# Mutating a nanobody against a RING-type domain

The target was a small RING-type domain-containing protein, and the binder was a 124-residue nanobody.

Target sequence: MQNDIKTEATLTCPECQAKQKVTMPINACQHFYKCANCGEMLKPKEGKCCVFCSYADSLCPPKQEEKLAHER

Starting nanobody: QVQLQESGGGLVQAGGSLRLSCATSTHISSLILMAWFRQAPGKEREFVAVLYISSGSTDYANSVKNRFTISRDNAKNTVYLQMNSLKPEDTAVYYCAAVQPSPDSGGNNIKENWGQGTQVTVSS

A model of the two together, with the target as the first chain:
């Protein structure tokens, strides 16, 4: 029950390939992210709702909640 | 808090043009970027255009490149999206976004602000 929604993930910057740990907002989709290594301002890939769904190894919390709500 | 208000949406025939406006409650020079996204029924919200404030650089989604132009008027604190050669697939709610510096924005020190959206409908 606890930890059903992940807020931490690893983001890979498409410009410099640097992996970086990110803390994702629990109650908002984030559409922009500034790379901690190269400073590039990332935006979502075509067809993706947010920058974390685009470049991180986890869905953003709002999308995780939507997925869980449908499975109930 | 940056507040955004879109306007200029409406119904237009394919091949036509429309200009959207997004007025901000703050000086544009204080922002990192302003952008347009859109969301059609049954689809995810998608990137359309961005204007980086400091550099003046712009970028566009491939589907709108060479048809849409983002621009600014600093005196009016307003960003525009000029949409030419409109197609039925451009039908969507268009959202304006502004990104500002913020020390508490989830670890990368930015904050996103969004407008309520304006409907654009392109008839064939």
């Amino acid at each position: 029950m606890q930890n059903d929604i992940k807020t931490e993930a690893t983001l890979t910057c498409p410009e410099c390939q640097a992996k970086q740990k990110v803390t994702m907002p629990i109650n908002a989709c984030q559409h922009f992210y500034k790379c901690a290594n190269c400073g590039e301002m990332l935006k979502p890939k075509e067809g993706k709702c947010c920058v974390f769904c685009s470049y991180a190894d986890s869905l953003c919390p709002p999308k995780q909640e939507e997925k869980l709500a449908h499975e109930r | 808090q940056v507040q955004l208000q879109e306007s200029g949406g409406g119904l237009v025939q394919a091949g036509g043009s429309l200009r959207l406006s997004c007025a901000t409650s703050t000086h544009i020079s204080s922002l990192i970027l302003m952008a347009w996204f859109r969301q059609a029924p049954g689809k995810e919200r998608e990137f359309v255009a961005v204007l980086y404030i400091s550099s003046g650089s712009t970028d566009y989604a491939n589907s709108v490149k060479n048809r849409f132009t983002i621009s600014r008027d600093n005196a009016k604190n307003t960003v525009y999206l000029q949409m030419n050669s409109l197609k039925p697939e451009d039908t969507a709610v268009y959202y304006c976004a502004a990104v500002q510096p913020s020390p508490d924005s989830g670890g990368n020190n930015i904050k996103e602000n969004w407008g309520q959206g304006t409907q654009v409908t392109v008839s064939s």

Numbering runs sequentially along each chain, not by an antibody scheme. The site centred on the target's Gln30, His31, Phe32, Tyr33 and Lys34, with Met41 and Lys43 nearby. The nanobody met it with all three CDR loops and part of its framework. Every structure here was computed, and every effect on binding is a judgement from a predicted interface, not a measurement.

## 1. Ile110→Tyr

Ile110→Tyr, in CDR3, was predicted to diminish binding. Isoleucine had rested against the target's Phe32 and Met41, whereas tyrosine kept Met41 but traded Phe32 for Lys34. The binder's Tyr52 gained a hydrogen bond to the Met41 backbone, while its Asn108 lost the target's Tyr33. The lost aromatic contacts may have outweighed the gains.

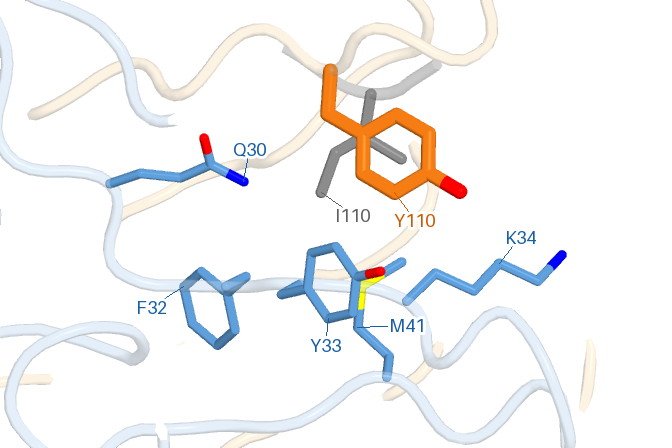
Ile110→Tyr beside the target's Phe32, Lys34 and Met41, with the old side chain gray, the new one orange and target residues blue. Only one of the repeated predictions is pictured each time, with dashes for its possible hydrogen bonds; the discussion ignores those that don't recur across predictions.

## 2. Asn108→Pro

Asn108→Pro left the prediction about level with the starting design. This CDR3 asparagine had leaned on the target's Tyr33, while proline only grazed Gln30. The binder's Ala35 settled against the target's Phe32 as its Glu112 lost side-chain packing there, so the changes may have cancelled. The mutation was not kept.

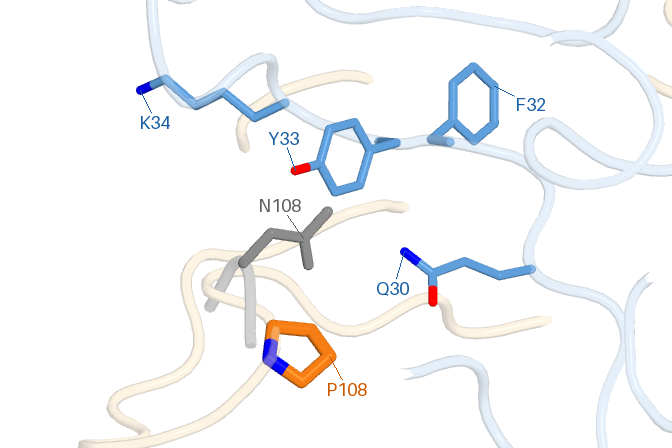
Asn108→Pro with the target's Gln30, Phe32, Tyr33 and Lys34.

## 3. Leu33→Tyr

With Leu33→Tyr in CDR1, the modelled interface deteriorated sharply. Leucine had made a hydrophobic contact with the target's Phe32, and the mutant could not be placed reliably on the target. A longer, rigid ring probably did not fit there.

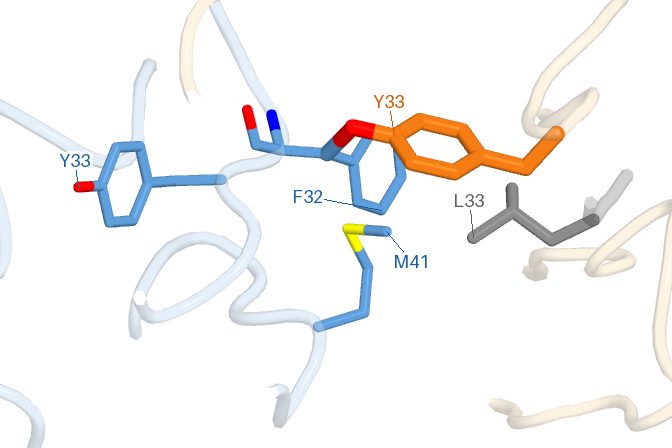
The binder's Leu33→Tyr near the target's Phe32, Tyr33 and Met41.

## 4. Ala35→Ile

Ala35→Ile scored far below the starting design. This CDR1 alanine only brushed the target's Phe32, which might suggest a gap to fill, but isoleucine gave no dependable binding pose. The space was probably too shallow for a branched side chain.

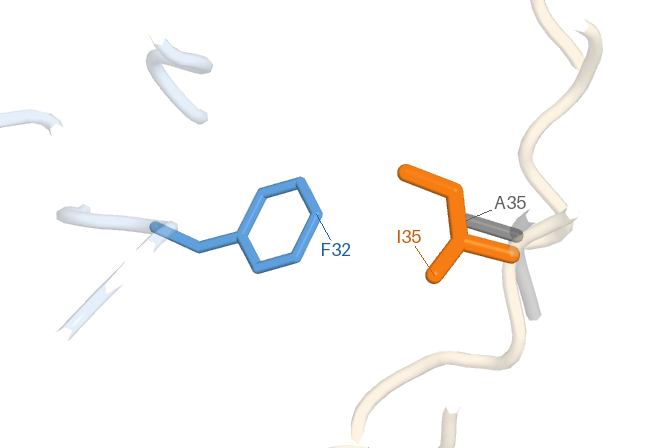
Ala35→Ile next to the target's Phe32.

## 5. Leu33→Ala + Asn109→Leu + Ile110→Tyr

Leu33→Ala + Asn109→Leu + Ile110→Tyr came out ahead in the prediction and became the best design so far. The binder's residue 33 switched from the target's Phe32 to Met41. Asn109 had made no consistent contact, but leucine lay against the target's Pro25, Gln30 and Tyr33. Tyr110 now spanned the target's Phe32, Tyr33, Lys34 and Met41. The binder's Asn108 also gained a backbone-to-backbone hydrogen bond with Lys34, though its Glu112 slipped away from Gln30.

Tyrosine alone had fallen behind, so its value seemed to depend on its neighbours. Shrinking residue 33 may have made room for the ring, but no mutation can take sole credit.

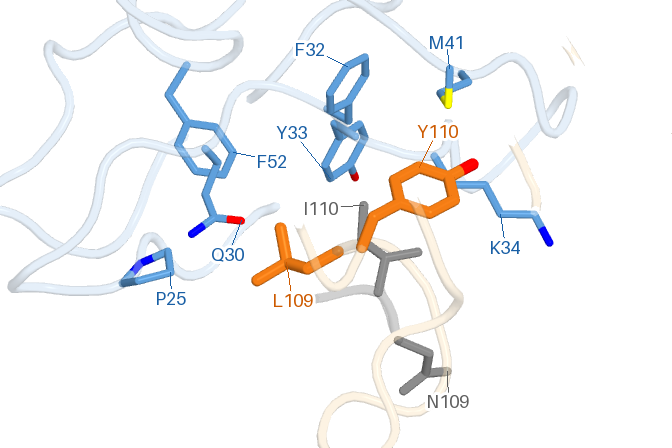
Asn109→Leu and Ile110→Tyr among the target's Pro25, Gln30, Phe32, Tyr33, Lys34 and Met41.

## 6. Val50→Trp + Asp59→Tyr + Glu112→Asn

Val50→Trp + Asp59→Tyr + Glu112→Asn was predicted to diminish binding greatly, and no credible complex emerged. In CDR2, Val50 had lightly touched the target's Met41 and Lys43, and Asp59 had formed a salt bridge with Lys43. In CDR3, Glu112 had hydrogen-bonded to the target's His31 and to the backbone of His31 and Phe32. Crowding from tryptophan, loss of the salt bridge or asparagine's shorter reach could each have been responsible.

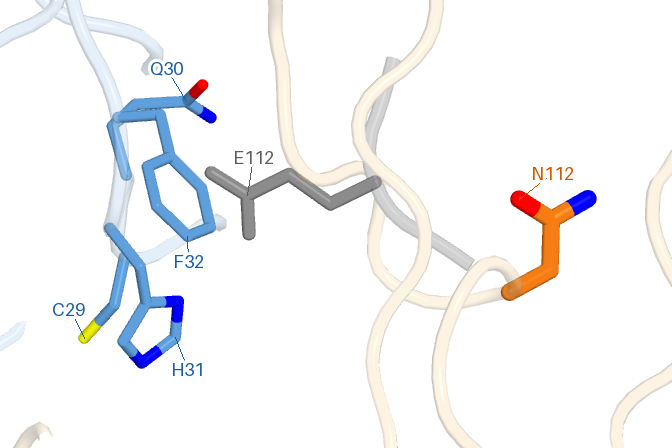
Glu112→Asn laid onto the earlier design's pose, by the target's Gln30, His31 and Phe32.

## 7. Leu109→Glu

Leu109→Glu scored below the best design so far. Leucine's contacts with the target's Pro25, Gln30 and Tyr33 gave way to glancing ones with Thr23 and Gln30. A carboxylate is costly to strip of water, so it was probably a poor match for the proline and tyrosine rings.

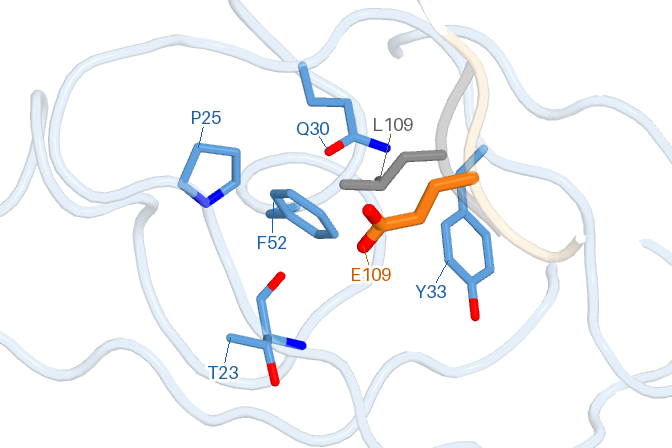
Leu109→Glu with the target's Thr23, Pro25, Gln30 and Tyr33.

## 8. Tyr110→Asn + Glu112→Ser

Tyr110→Asn + Glu112→Ser came out far behind in the prediction, with no trustworthy pose. Asparagine lacks the broad surface that tyrosine had spread between the target's Phe32 and Met41. Serine was probably too short for glutamate's hydrogen bonds to the target's His31 and Phe32. Either loss might have been enough.

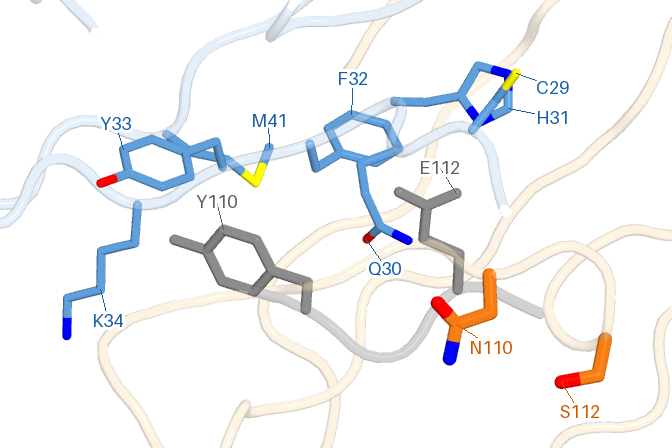
Tyr110→Asn and Glu112→Ser laid onto the earlier design's pose, along the target's Cys29 to Lys34 and Met41.

## 9. Asn108→Met

Asn108→Met made no real difference to predicted binding and was not kept. Methionine preserved the contact with the target's Tyr33 and the backbone-to-backbone bond with Lys34. It also reached the target's Ala36, but gave up asparagine's side-chain bond to the Lys34 backbone. That side-chain bond was apparently replaceable.

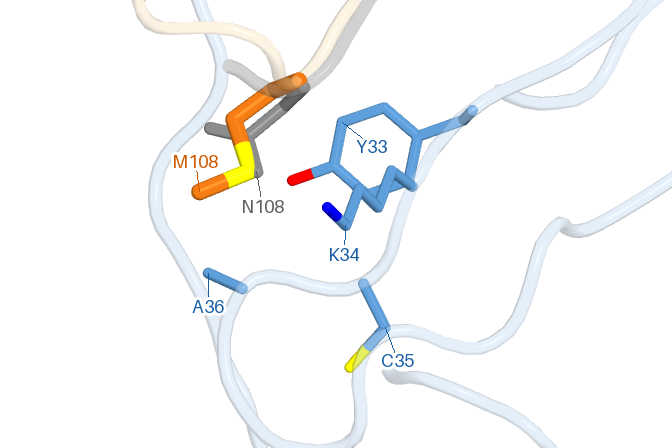
Asn108→Met beside the target's Tyr33, Lys34 and Ala36.

## 10. Gln100→Glu + Leu109→Asn + Tyr110→Ile

The modelled interface deteriorated with Gln100→Glu + Leu109→Asn + Tyr110→Ile. Residue 100, in CDR3, had no lasting target contact in either form. Asn109 lost leucine's contacts, Ile110 held only the target's Phe32, and the binder's Asn108 lost its backbone pairing with Lys34. New contacts from the binder's Ala35 to Phe32 and Glu112 to Gln30 evidently did not compensate. Since residues 109 and 110 were back to their starting identities, Ala33 seemed insufficient to explain the gain in mutant 5.

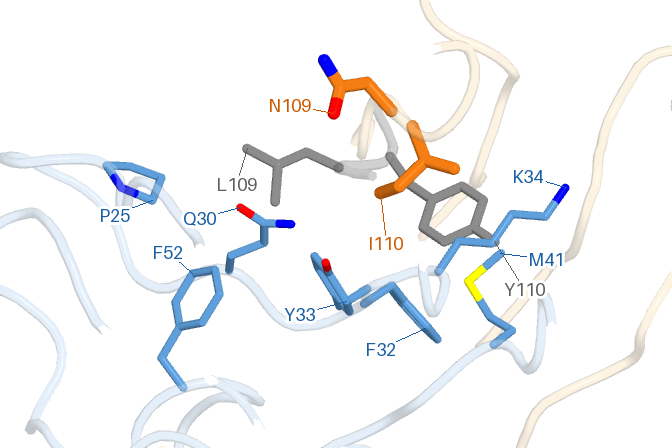
Leu109→Asn and Tyr110→Ile facing the target's Pro25, Phe32, Tyr33, Lys34 and Met41.

## 11. Leu109→Thr + Glu112→Gln

Leu109→Thr + Glu112→Gln scored far below the best design so far and yielded no reliable complex. Threonine offered less hydrophobic surface to the target's Pro25 and Tyr33. Glutamine kept glutamate's length but lost its charge and replaced an acceptor oxygen with a donor group, which may have disrupted the bonds to the target's His31 and Phe32. The two effects could not be separated.

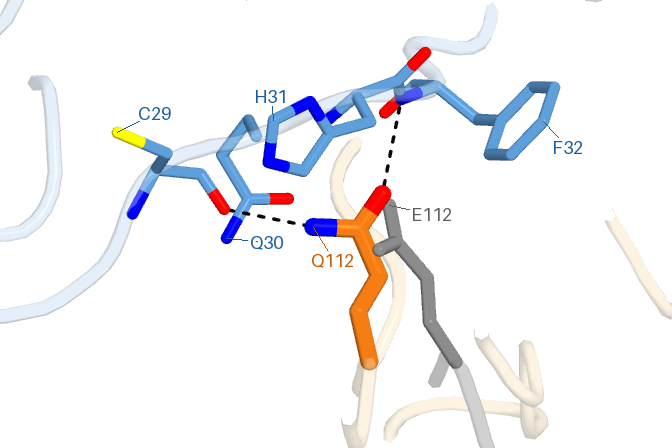
Glu112→Gln by the target's Cys29, Gln30, His31 and Phe32.

## 12. Gly107→Lys + Tyr110→Asn + Glu112→Gly

Predicted binding fell steeply with Gly107→Lys + Tyr110→Asn + Glu112→Gly, and the pose became uncertain. Gly107, in CDR3, had just skimmed the target's Lys34, so lysine there risked charge repulsion. The other mutations removed the ring at 110 and the entire side chain at 112. All three were plausible causes.

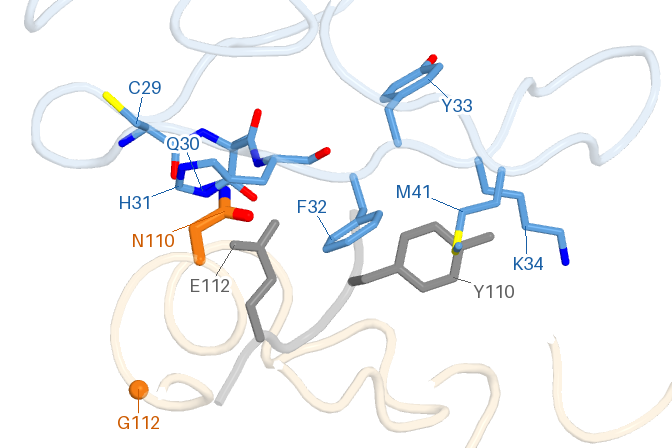
Tyr110→Asn and Glu112→Gly laid onto the earlier design's pose, near the target's His31, Phe32, Lys34 and Met41.

## 13. Tyr110→Val

Tyr110→Val came out behind in the prediction. Valine retained the target's Phe32 and Met41 and made a backbone hydrogen bond to Gln30, but did not reach Tyr33 or Lys34. As in mutant 10, the binder's Ala35 picked up Phe32 and its Glu112 picked up Gln30. This single mutation suggested that tyrosine's wider coverage mattered once Ala33 and Leu109 were present in the binder.

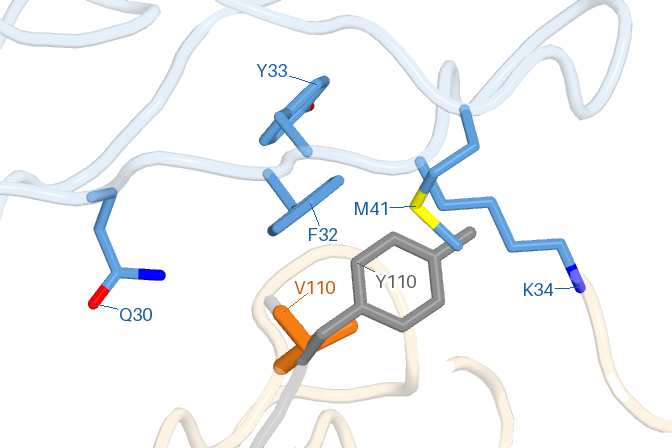
Tyr110→Val with the target's Gln30, Phe32, Tyr33, Lys34 and Met41.

## 14. Tyr110→Lys

Tyr110→Lys made the modelled interface deteriorate severely, leaving no convincing pose. Lysine would have brought a positive charge between the target's hydrophobic Phe32 and Met41, close to its Lys34. That mismatch may explain why it fared so much worse than the small but nonpolar valine.

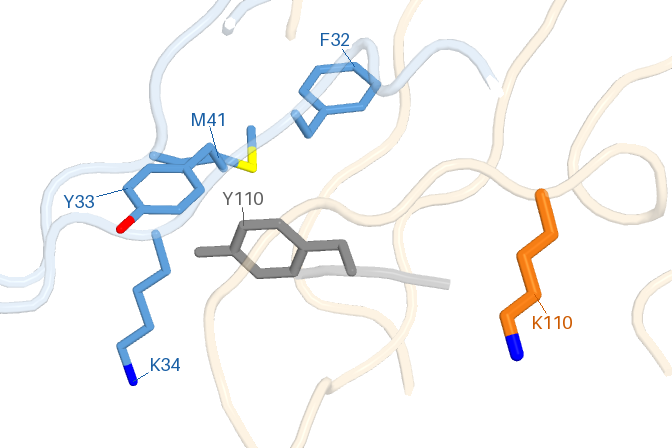
Tyr110→Lys laid onto the earlier design's pose, among the target's Phe32, Tyr33, Lys34 and Met41.

## 15. Asn108→Pro

This time Asn108→Pro was predicted to boost binding, and it was carried forward. Proline lost asparagine's side-chain bond but kept the contact with the target's Tyr33 and the backbone pairing with Lys34, which it could make through its carbonyl. The binder's Tyr110 backbone and Glu112 both gained hydrogen bonds to the target's Gln30.

The same mutation had been neutral in mutant 2, before Ala33, Leu109 and Tyr110 entered the binder. Proline restricts the backbone, so it may have helped by steadying a loop that now fitted well.

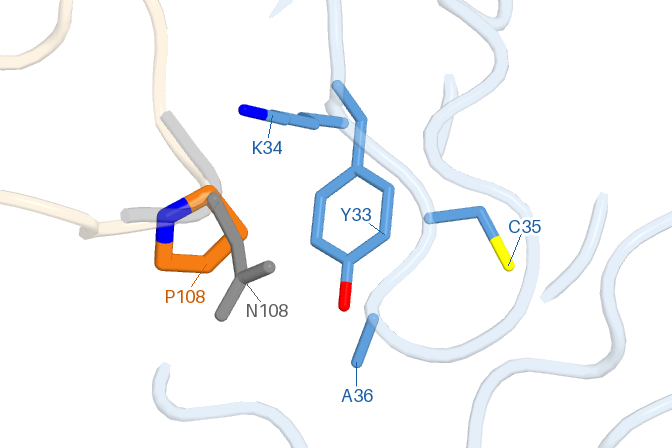
Asn108→Pro alongside the target's Tyr33, Lys34, Cys35 and Ala36.

## 16. Ile32→Leu + Gln100→Glu

Ile32→Leu + Gln100→Glu scored above the best design so far and was kept. In CDR1, Ile32 had only grazed the target's Met41, whereas leucine sat firmly against it, and the binder's Val99 reached Met41 too. Glu100 still made no steady contact. Closer hydrophobic packing around the methionine was a plausible reason, although an indirect or electrostatic contribution from Glu100 could not be excluded.

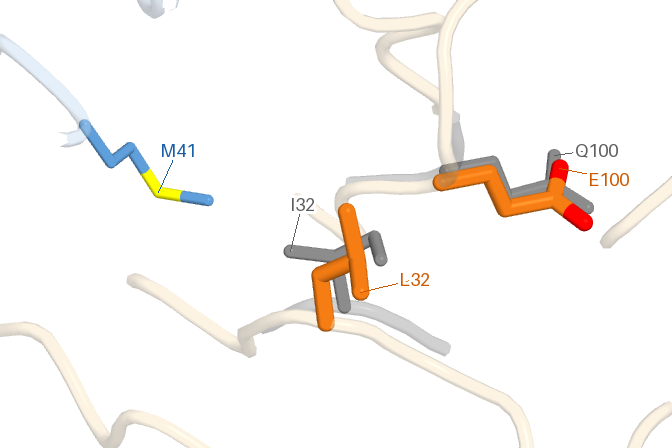
Ile32→Leu and Gln100→Glu, shown with the target's Met41.

## What this target wants from a binder

Mutant 16 was the best design overall, with a confidently modelled interface and predicted binding far above the start. It carried Ile32→Leu + Leu33→Ala + Gln100→Glu + Asn108→Pro + Asn109→Leu + Ile110→Tyr.

Final nanobody: QVQLQESGGGLVQAGGSLRLSCATSTHISSLLAMAWFRQAPGKEREFVAVLYISSGSTDYANSVKNRFTISRDNAKNTVYLQMNSLKPEDTAVYYCAAVEPSPDSGGPLYKENWGQGTQVTVSS

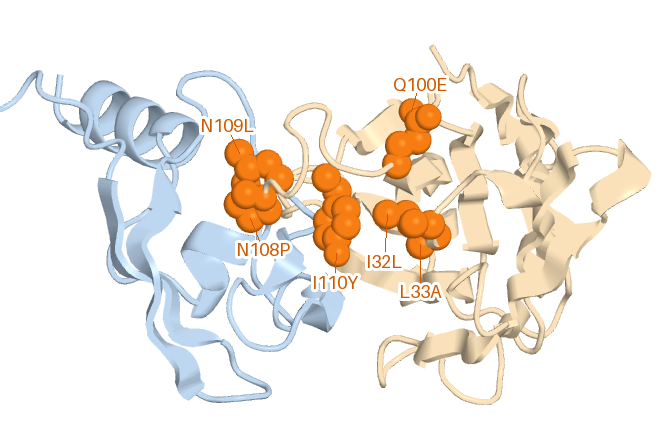
The final complex, with the target pale blue, the binder pale orange and side chains that differ from the start as orange spheres.

The predictions favored hydrophobic cover over the target's Phe32 and Met41, supplied by the binder's Leu32, Ala33, Ala35, Val99 and Tyr110. Tyrosine at 110 was preferred only in the company of Ala33 and Leu109. They also favored leucine at 109 against the target's Pro25 and Tyr33 and, in that setting, proline at 108, whose backbone paired with the target's Lys34.

On the polar side, the favored designs kept the binder's Glu112, which ended up hydrogen-bonded to the target's Gln30, His31 and Phe32. Every mutant lacking it fell far behind, though each also carried other mutations. The binder's Asp59 and Glu44 formed salt bridges with the target's Lys43 and Lys63 respectively, and its Phe37 and Trp114 lay against His31, but none of these was tested alone.

The predictions argued against added bulk at binder positions 33 and 35, a negative charge at 109, and a positive charge or a small side chain in place of the well-seated Tyr110.